# Mutating a nanobody against a BON domain protein

The target is a BON domain protein from Novipirellula.

Target sequence: MNENTIEQRLIKTLVRFGFPHLQVAVDSQGVAELIGSVATSDDRAFVASIASTTPGVTSVKNQLRVAKP

Starting nanobody, numbered sequentially along the chain: QVQLVETGGGLVQAGGSLRLSCVASGGTSRIIHIGWFRQAPGKERDFVAGIIISRGRAYYQDSVKGRFTISRDNAKNTVYLQMNSLKPEDTAVYYCKALPGDEDDPDIQYNVWGRGTLVTVSS

All structures and outcomes here are computed predictions, and none has been checked by experiment.

1. What does p.Tyr59Gly/p.Leu99Met do to the starting nanobody? In CDR2, Tyr59 hydrogen-bonds to target Asp42 and Asp43 and rests against target Phe46. In CDR3, Leu99 lies against the target's helical Ala48 and Ser52. Result: The mutant scores far below the parent sequence, and no reliable binding pose emerges. Glycine gives up both an aromatic ring and a hydroxyl, a plausible cost, but the methionine may also contribute.

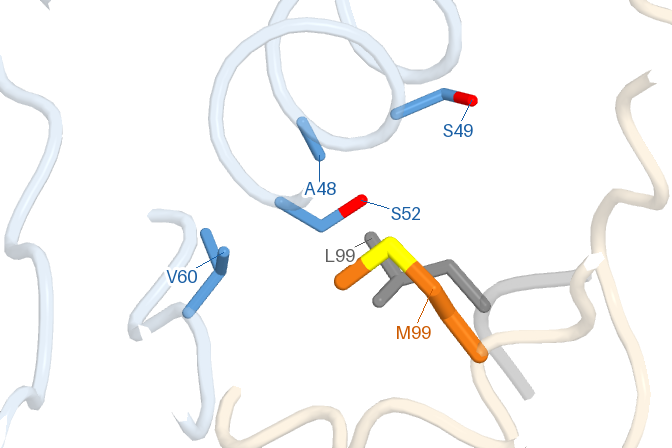
The p.Leu99Met mutation beside target Ala48, Ser49, Ser52 and Val60, with the old side chain gray, the new one orange and target residues blue. Dashes in these pictures mark polar contacts in a single prediction; the discussion ignores those that don't recur across predictions.

2. How does p.Asp107Asn/p.Gln109Met fare in CDR3? Asp107 forms a salt bridge with target Arg44, and Gln109 hydrogen-bonds to target Asn62. Their backbones pair with a target strand, at Asn62 and Val60 respectively. Result: This mutant is superior by the score and becomes the parent sequence. The backbone pairing survives, Asn107 hydrogen-bonds to Arg44, and Met109 nestles against Ala48 and Asn62. The nanobody's Tyr59 also gains a hydrogen bond to target Ser49. Methionine may provide useful nonpolar contact between helix and strand, though neither mutation is tested alone.

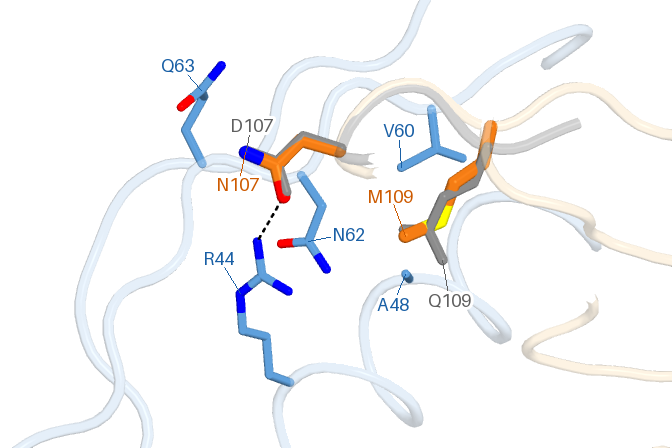
The p.Asp107Asn/p.Gln109Met pair with target Arg44, Ala48, Val60 and Asn62.

3. What happens with p.Ile52Val/p.Tyr59Lys in CDR2? Ile52 sits against target Ala45 and Phe46, while Tyr59 contacts Phe46 and hydrogen-bonds to target Ser49. Result: The mutant is a much poorer predicted binder. Val52 only grazes Asp42, Ala45 and Phe46, and Lys59 reaches Phe46 but loses the bond to Ser49. A flexible, charged chain is probably a weak substitute for a ring here, although this pair cannot separate the two effects.

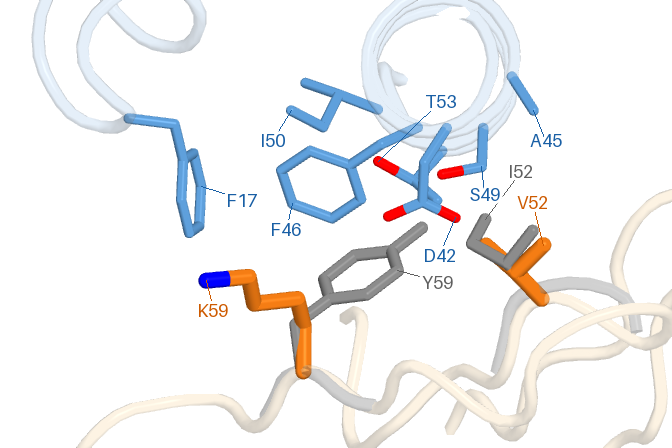
The p.Ile52Val/p.Tyr59Lys pair among target Asp42, Ala45, Phe46 and Ser49.

4. Does p.Ile108Val make a difference? This CDR3 isoleucine only brushes Val60 on the target strand. Result: Removing a single methyl group leaves the mutant far inferior by the score. Val108 makes faint contact with target Val60 and Lys61, so the contacts do not explain the drop.

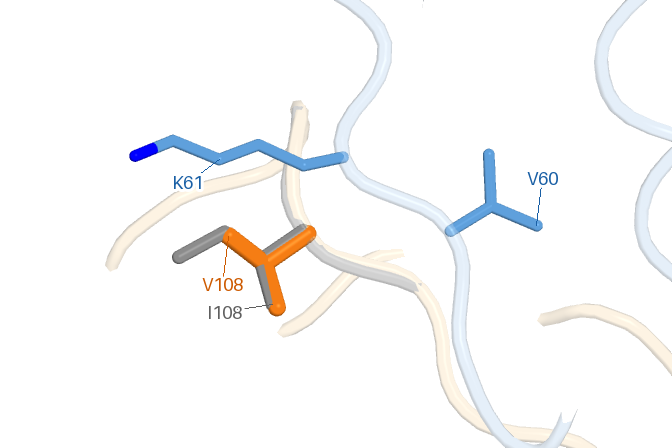
Position 108 with p.Ile108Val, next to target Val60 and Lys61.

5. What is the effect of p.Asn111His? Asn111, in CDR3, hydrogen-bonds to the target backbone at Ser52 and Val57, and its own backbone pairs with target Thr58. Result: The score falls far below that of the parent sequence, and the mutant cannot be placed on the target with confidence. The small amide seems to fit the backbone groups of the helix and loop in a way a bulkier ring cannot copy.

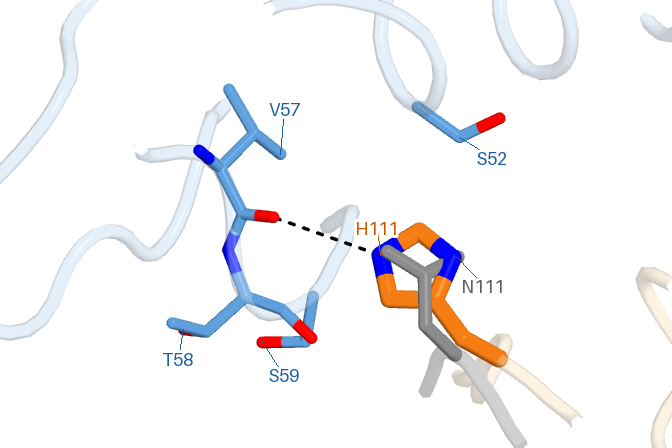
The p.Asn111His mutation near target Ser52, Val57, Thr58 and Ser59.

6. And p.Asn111Asp? This keeps the shape of the side chain that bonds to target Ser52 and Val57, but exchanges its amide for a carboxylate. Result: Predicted binding is much poorer, again without a dependable pose. Asparagine can donate hydrogen bonds to backbone carbonyls and charged aspartate cannot. Taken with the histidine mutant, this suggests the site needs both the right size and a donor.

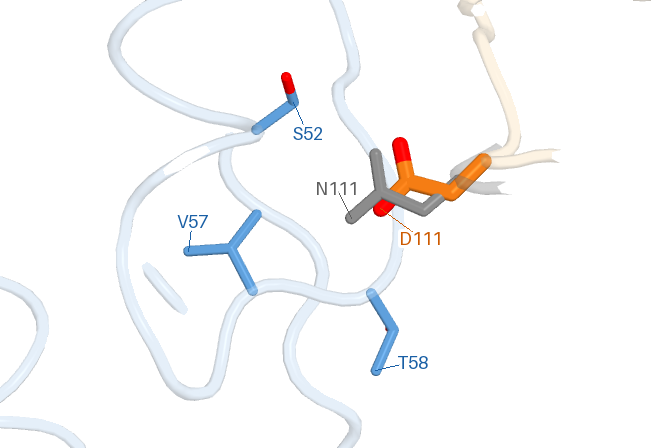
The p.Asn111Asp mutation facing target Ser52, Val57 and Thr58.

7. How does p.Leu99His/p.Tyr110Leu compare with the parent sequence? Both positions are in CDR3, where Leu99 meets target Ala48 and Ser52 and Tyr110 lies against target Ser59. Result: The mutant is markedly inferior by the score, and its placement is uncertain. A polar ring may sit badly against Ala48, or the strand may be better covered by tyrosine. Either or both could be responsible.

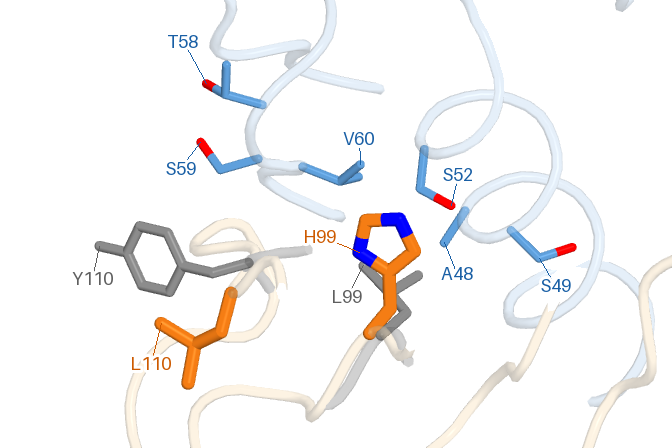
The p.Leu99His/p.Tyr110Leu mutant laid onto the parent's pose, with target Ala48, Ser52 and Ser59.

8. What follows from p.Lys97Gln/p.Ile108Ala, also in CDR3? Lys97 hydrogen-bonds to target Ser52, and Ile108 is just within reach of target Val60. Result: This mutant scores below the parent sequence. Gln97 bonds to target Ser49 instead and leans on Thr53, while Ala108 still skims Val60. The nanobody's Tyr59 loses its own bond to Ser49. That rearrangement may be the cost, but the mutation at 108 could matter too.

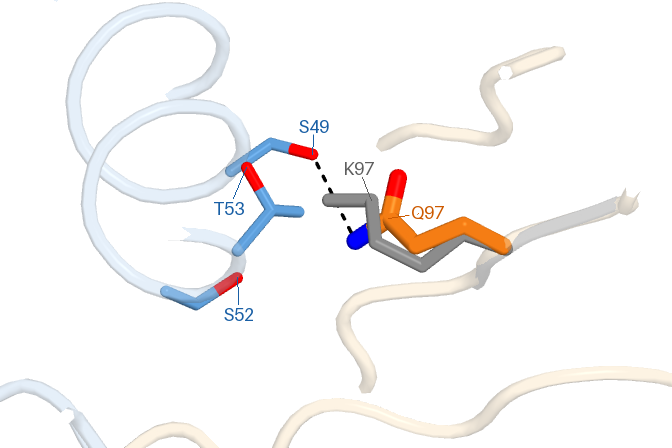
The p.Lys97Gln mutation with target Ser49, Ser52 and Thr53, the old binder laid onto the new pose.

9. What does p.Leu99Trp do on its own? It puts the largest side chain where leucine touches Ala48 and Ser52 of the target helix. Result: A much poorer predicted binder results, with no trustworthy pose. The indole is probably too large for a spot that leucine fills comfortably.

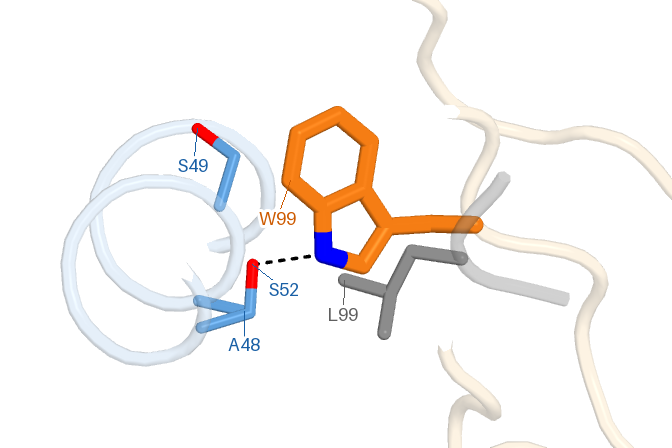
The p.Leu99Trp mutation beside target Ala48, Ser49 and Ser52.

10. How does the nanobody respond to p.Lys97Gly? The mutation removes the side chain that hydrogen-bonds to target Ser52. Result: The mutant scores far below the parent sequence, and the prediction settles on no clear pose. Losing that bond is one likely cause, and glycine may also loosen the base of CDR3.

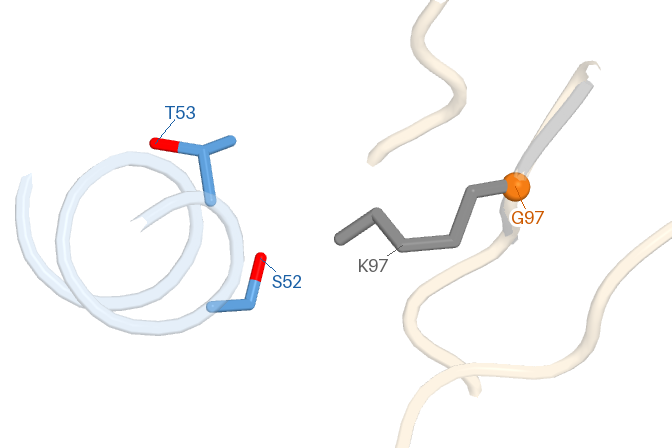
The p.Lys97Gly mutant laid onto the parent's pose, near target Ser52 and Thr53.

11. What about p.His33Ser in CDR1? In the parent sequence, the ring of His33 rests against target Ser49. Result: The mutant is a better predicted binder and takes over as the parent sequence. Ser33 hydrogen-bonds to Ser49. A small hydroxyl side chain likely makes this polar contact with less crowding against the helix.

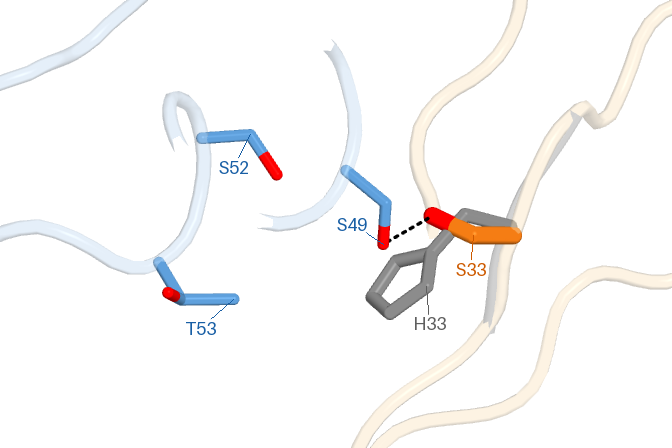
The p.His33Ser mutation with target Ser49, Ser52 and Thr53.

12. Where does p.Ile108Trp leave the design? It places a large aromatic group where isoleucine makes only glancing contact with target Val60. Result: By the score, this mutant is far inferior. Trp108 finds no lasting contact and the pose shifts. The nanobody's Ile52 moves from target Ala45 to Asp42, Arg55 replaces Arg57 in the salt bridge to Asp42, and Arg57 leaves target Phe46. Leu99 picks up target Ser49. Position 108 may therefore influence how the whole nanobody sits.

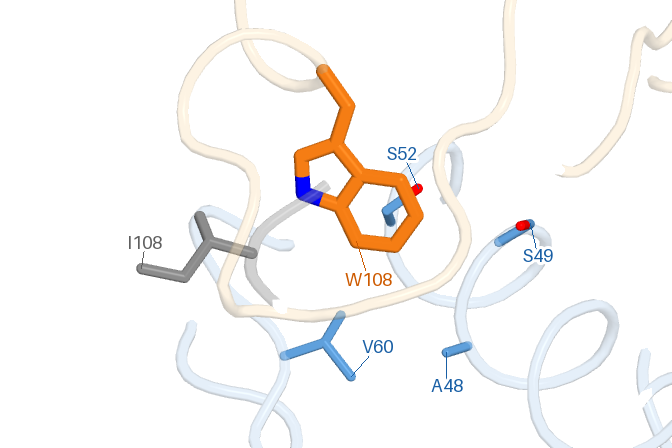
The p.Ile108Trp mutation with target Ala48, Ser49, Ser52 and Val60, the old binder laid onto the new pose.

13. What comes of p.Ser33Leu/p.Leu99Thr? Ser33 hydrogen-bonds to target Ser49, and Leu99 covers target Ala48 and Ser52, so the polar and nonpolar roles are exchanged. Result: The mutant lands far below the parent sequence in score. Leu33 meets Phe46 and Ser49, Thr99 bonds to Ser49, and the pose moves. The nanobody's Ile32 and Ile52 both lose target Ala45. Its framework Phe47 trades target Thr53 for Phe17 and Phe46, and its Asp46 gains a salt bridge to target Arg16. These new contacts apparently fail to make up for the original fit, and neither mutation can be singled out.

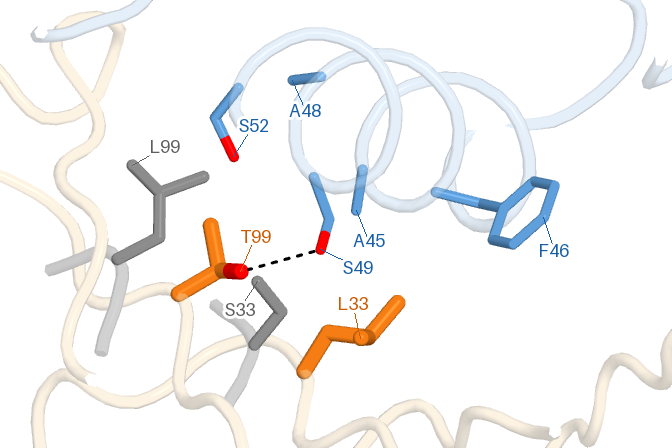
The p.Ser33Leu/p.Leu99Thr pair along target Ala45, Phe46, Ala48, Ser49 and Ser52.

14. What does p.Ile52Val do by itself? It shortens the CDR2 side chain lying against target Ala45 and Phe46. Result: The score is about level, and the parent sequence is kept. Val52 holds both contacts, so a slightly smaller hydrophobic residue seems sufficient. This points to the lysine as the main problem in mutant 3, although that mutant had a different parent sequence.

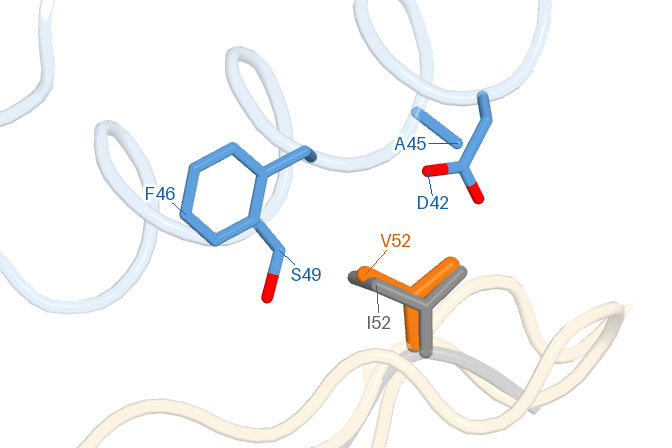
The p.Ile52Val mutation near target Asp42, Ala45, Phe46 and Ser49.

15. How does p.Ser54Thr/p.Tyr59Asp perform in CDR2? Ser54 hardly reaches target Asp42. Tyr59 now lies among target Phe17, Phe46, Ser49 and Ile50, hydrogen-bonding to the side chain and backbone of Ser49. Result: Predicted binding is poorer than for the parent sequence. Thr54 has no stable contact, and Asp59 touches the phenylalanines but loses Ser49 and Ile50. A short, charged side chain probably suits this largely hydrophobic patch badly, though the threonine's share is unknown.

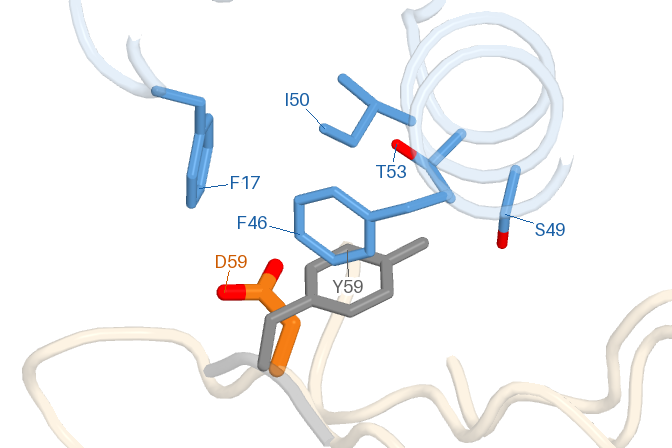
The p.Tyr59Asp mutation among target Phe17, Phe46, Ser49 and Ile50.

16. What is the outcome of p.Ile52Val/p.Ala58Thr? Ile52 contacts target Ala45 and Phe46, whereas its CDR2 neighbor Ala58 has no consistent partner on the target. Result: The mutant is roughly equal by the score and is not carried forward. Val52 again keeps its contacts, and Thr58 stays clear of the target, which likely explains why adding it changes so little.

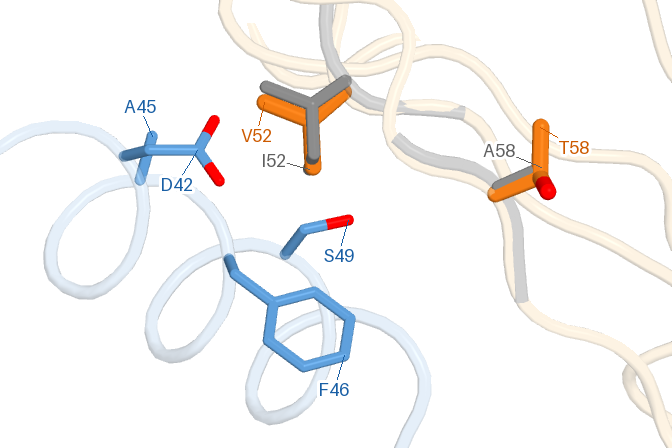
The p.Ile52Val/p.Ala58Thr mutant with target Asp42, Ala45, Phe46 and Ser49.

17. What does p.Ile108Leu change? It keeps the size of the side chain that brushes target Val60 but moves its branch point. Result: Predicted binding is about the same, so the parent sequence stays. Leu108 lightly touches target Val60 and Lys61, just as valine did with a far poorer score. Side-chain size may matter here, but the contacts do not show why.

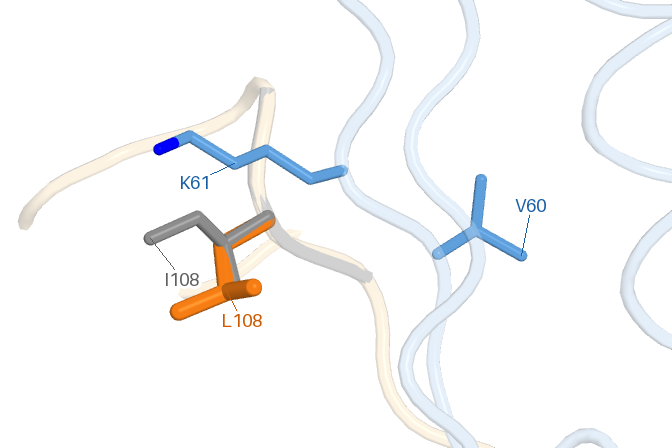
Position 108 with p.Ile108Leu, next to target Val60 and Lys61.

The best design overall is mutant 11, which carries p.His33Ser/p.Asp107Asn/p.Gln109Met. It scores far above the starting nanobody, and its interface is predicted with confidence.

Final sequence: QVQLVETGGGLVQAGGSLRLSCVASGGTSRIISIGWFRQAPGKERDFVAGIIISRGRAYYQDSVKGRFTISRDNAKNTVYLQMNSLKPEDTAVYYCKALPGDEDDPNIMYNVWGRGTLVTVSS

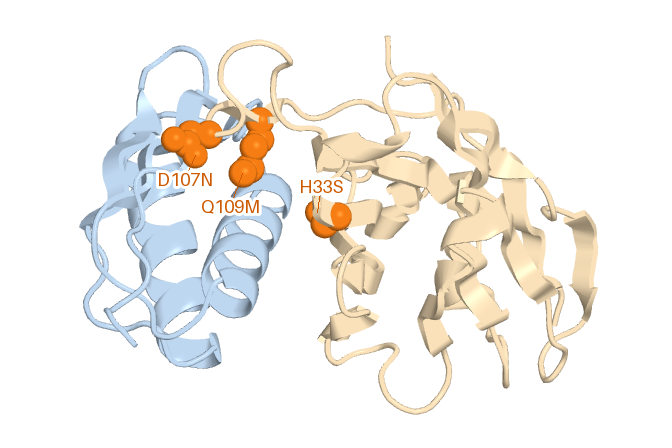
The final complex, with the target pale blue, the nanobody pale orange and the side chains that differ from the start as orange spheres.

So what does this target want from a binder? The predictions favor close coverage of the helix from Asp42 to Thr53, together with backbone pairing along the nearby strand. In CDR3, nanobody positions 107, 109 and 111 pair with target Asn62, Val60 and Thr58. Asn107 and Met109 are favored as a pair, with a hydrogen bond to target Arg44 and nonpolar contact with target Ala48. Position 111 appears to need asparagine's compact donor amide.

Along the helix, the predictions favor a small hydroxyl at nanobody position 33 for target Ser49, lysine at 97 for target Ser52, and leucine at 99 against target Ala48 and Ser52. Tyrosine at 59 suits the target's hydrophobic Phe17, Phe46 and Ile50 while also bonding to Ser49. Isoleucine or valine serves at 52. The nanobody's Arg57 forms salt bridges with target Asp42 and Asp43, and its Phe37 and Phe47 cover target Thr53, though none of these three is mutated here.

The predictions argue against histidine or aspartate at 111, glycine at 97 and tryptophan at 99. Glycine or a charged residue at 59 also looks unfavorable, on the evidence of double mutants. At 108, they favor isoleucine or leucine over smaller or much larger side chains, even though that residue scarcely meets the target.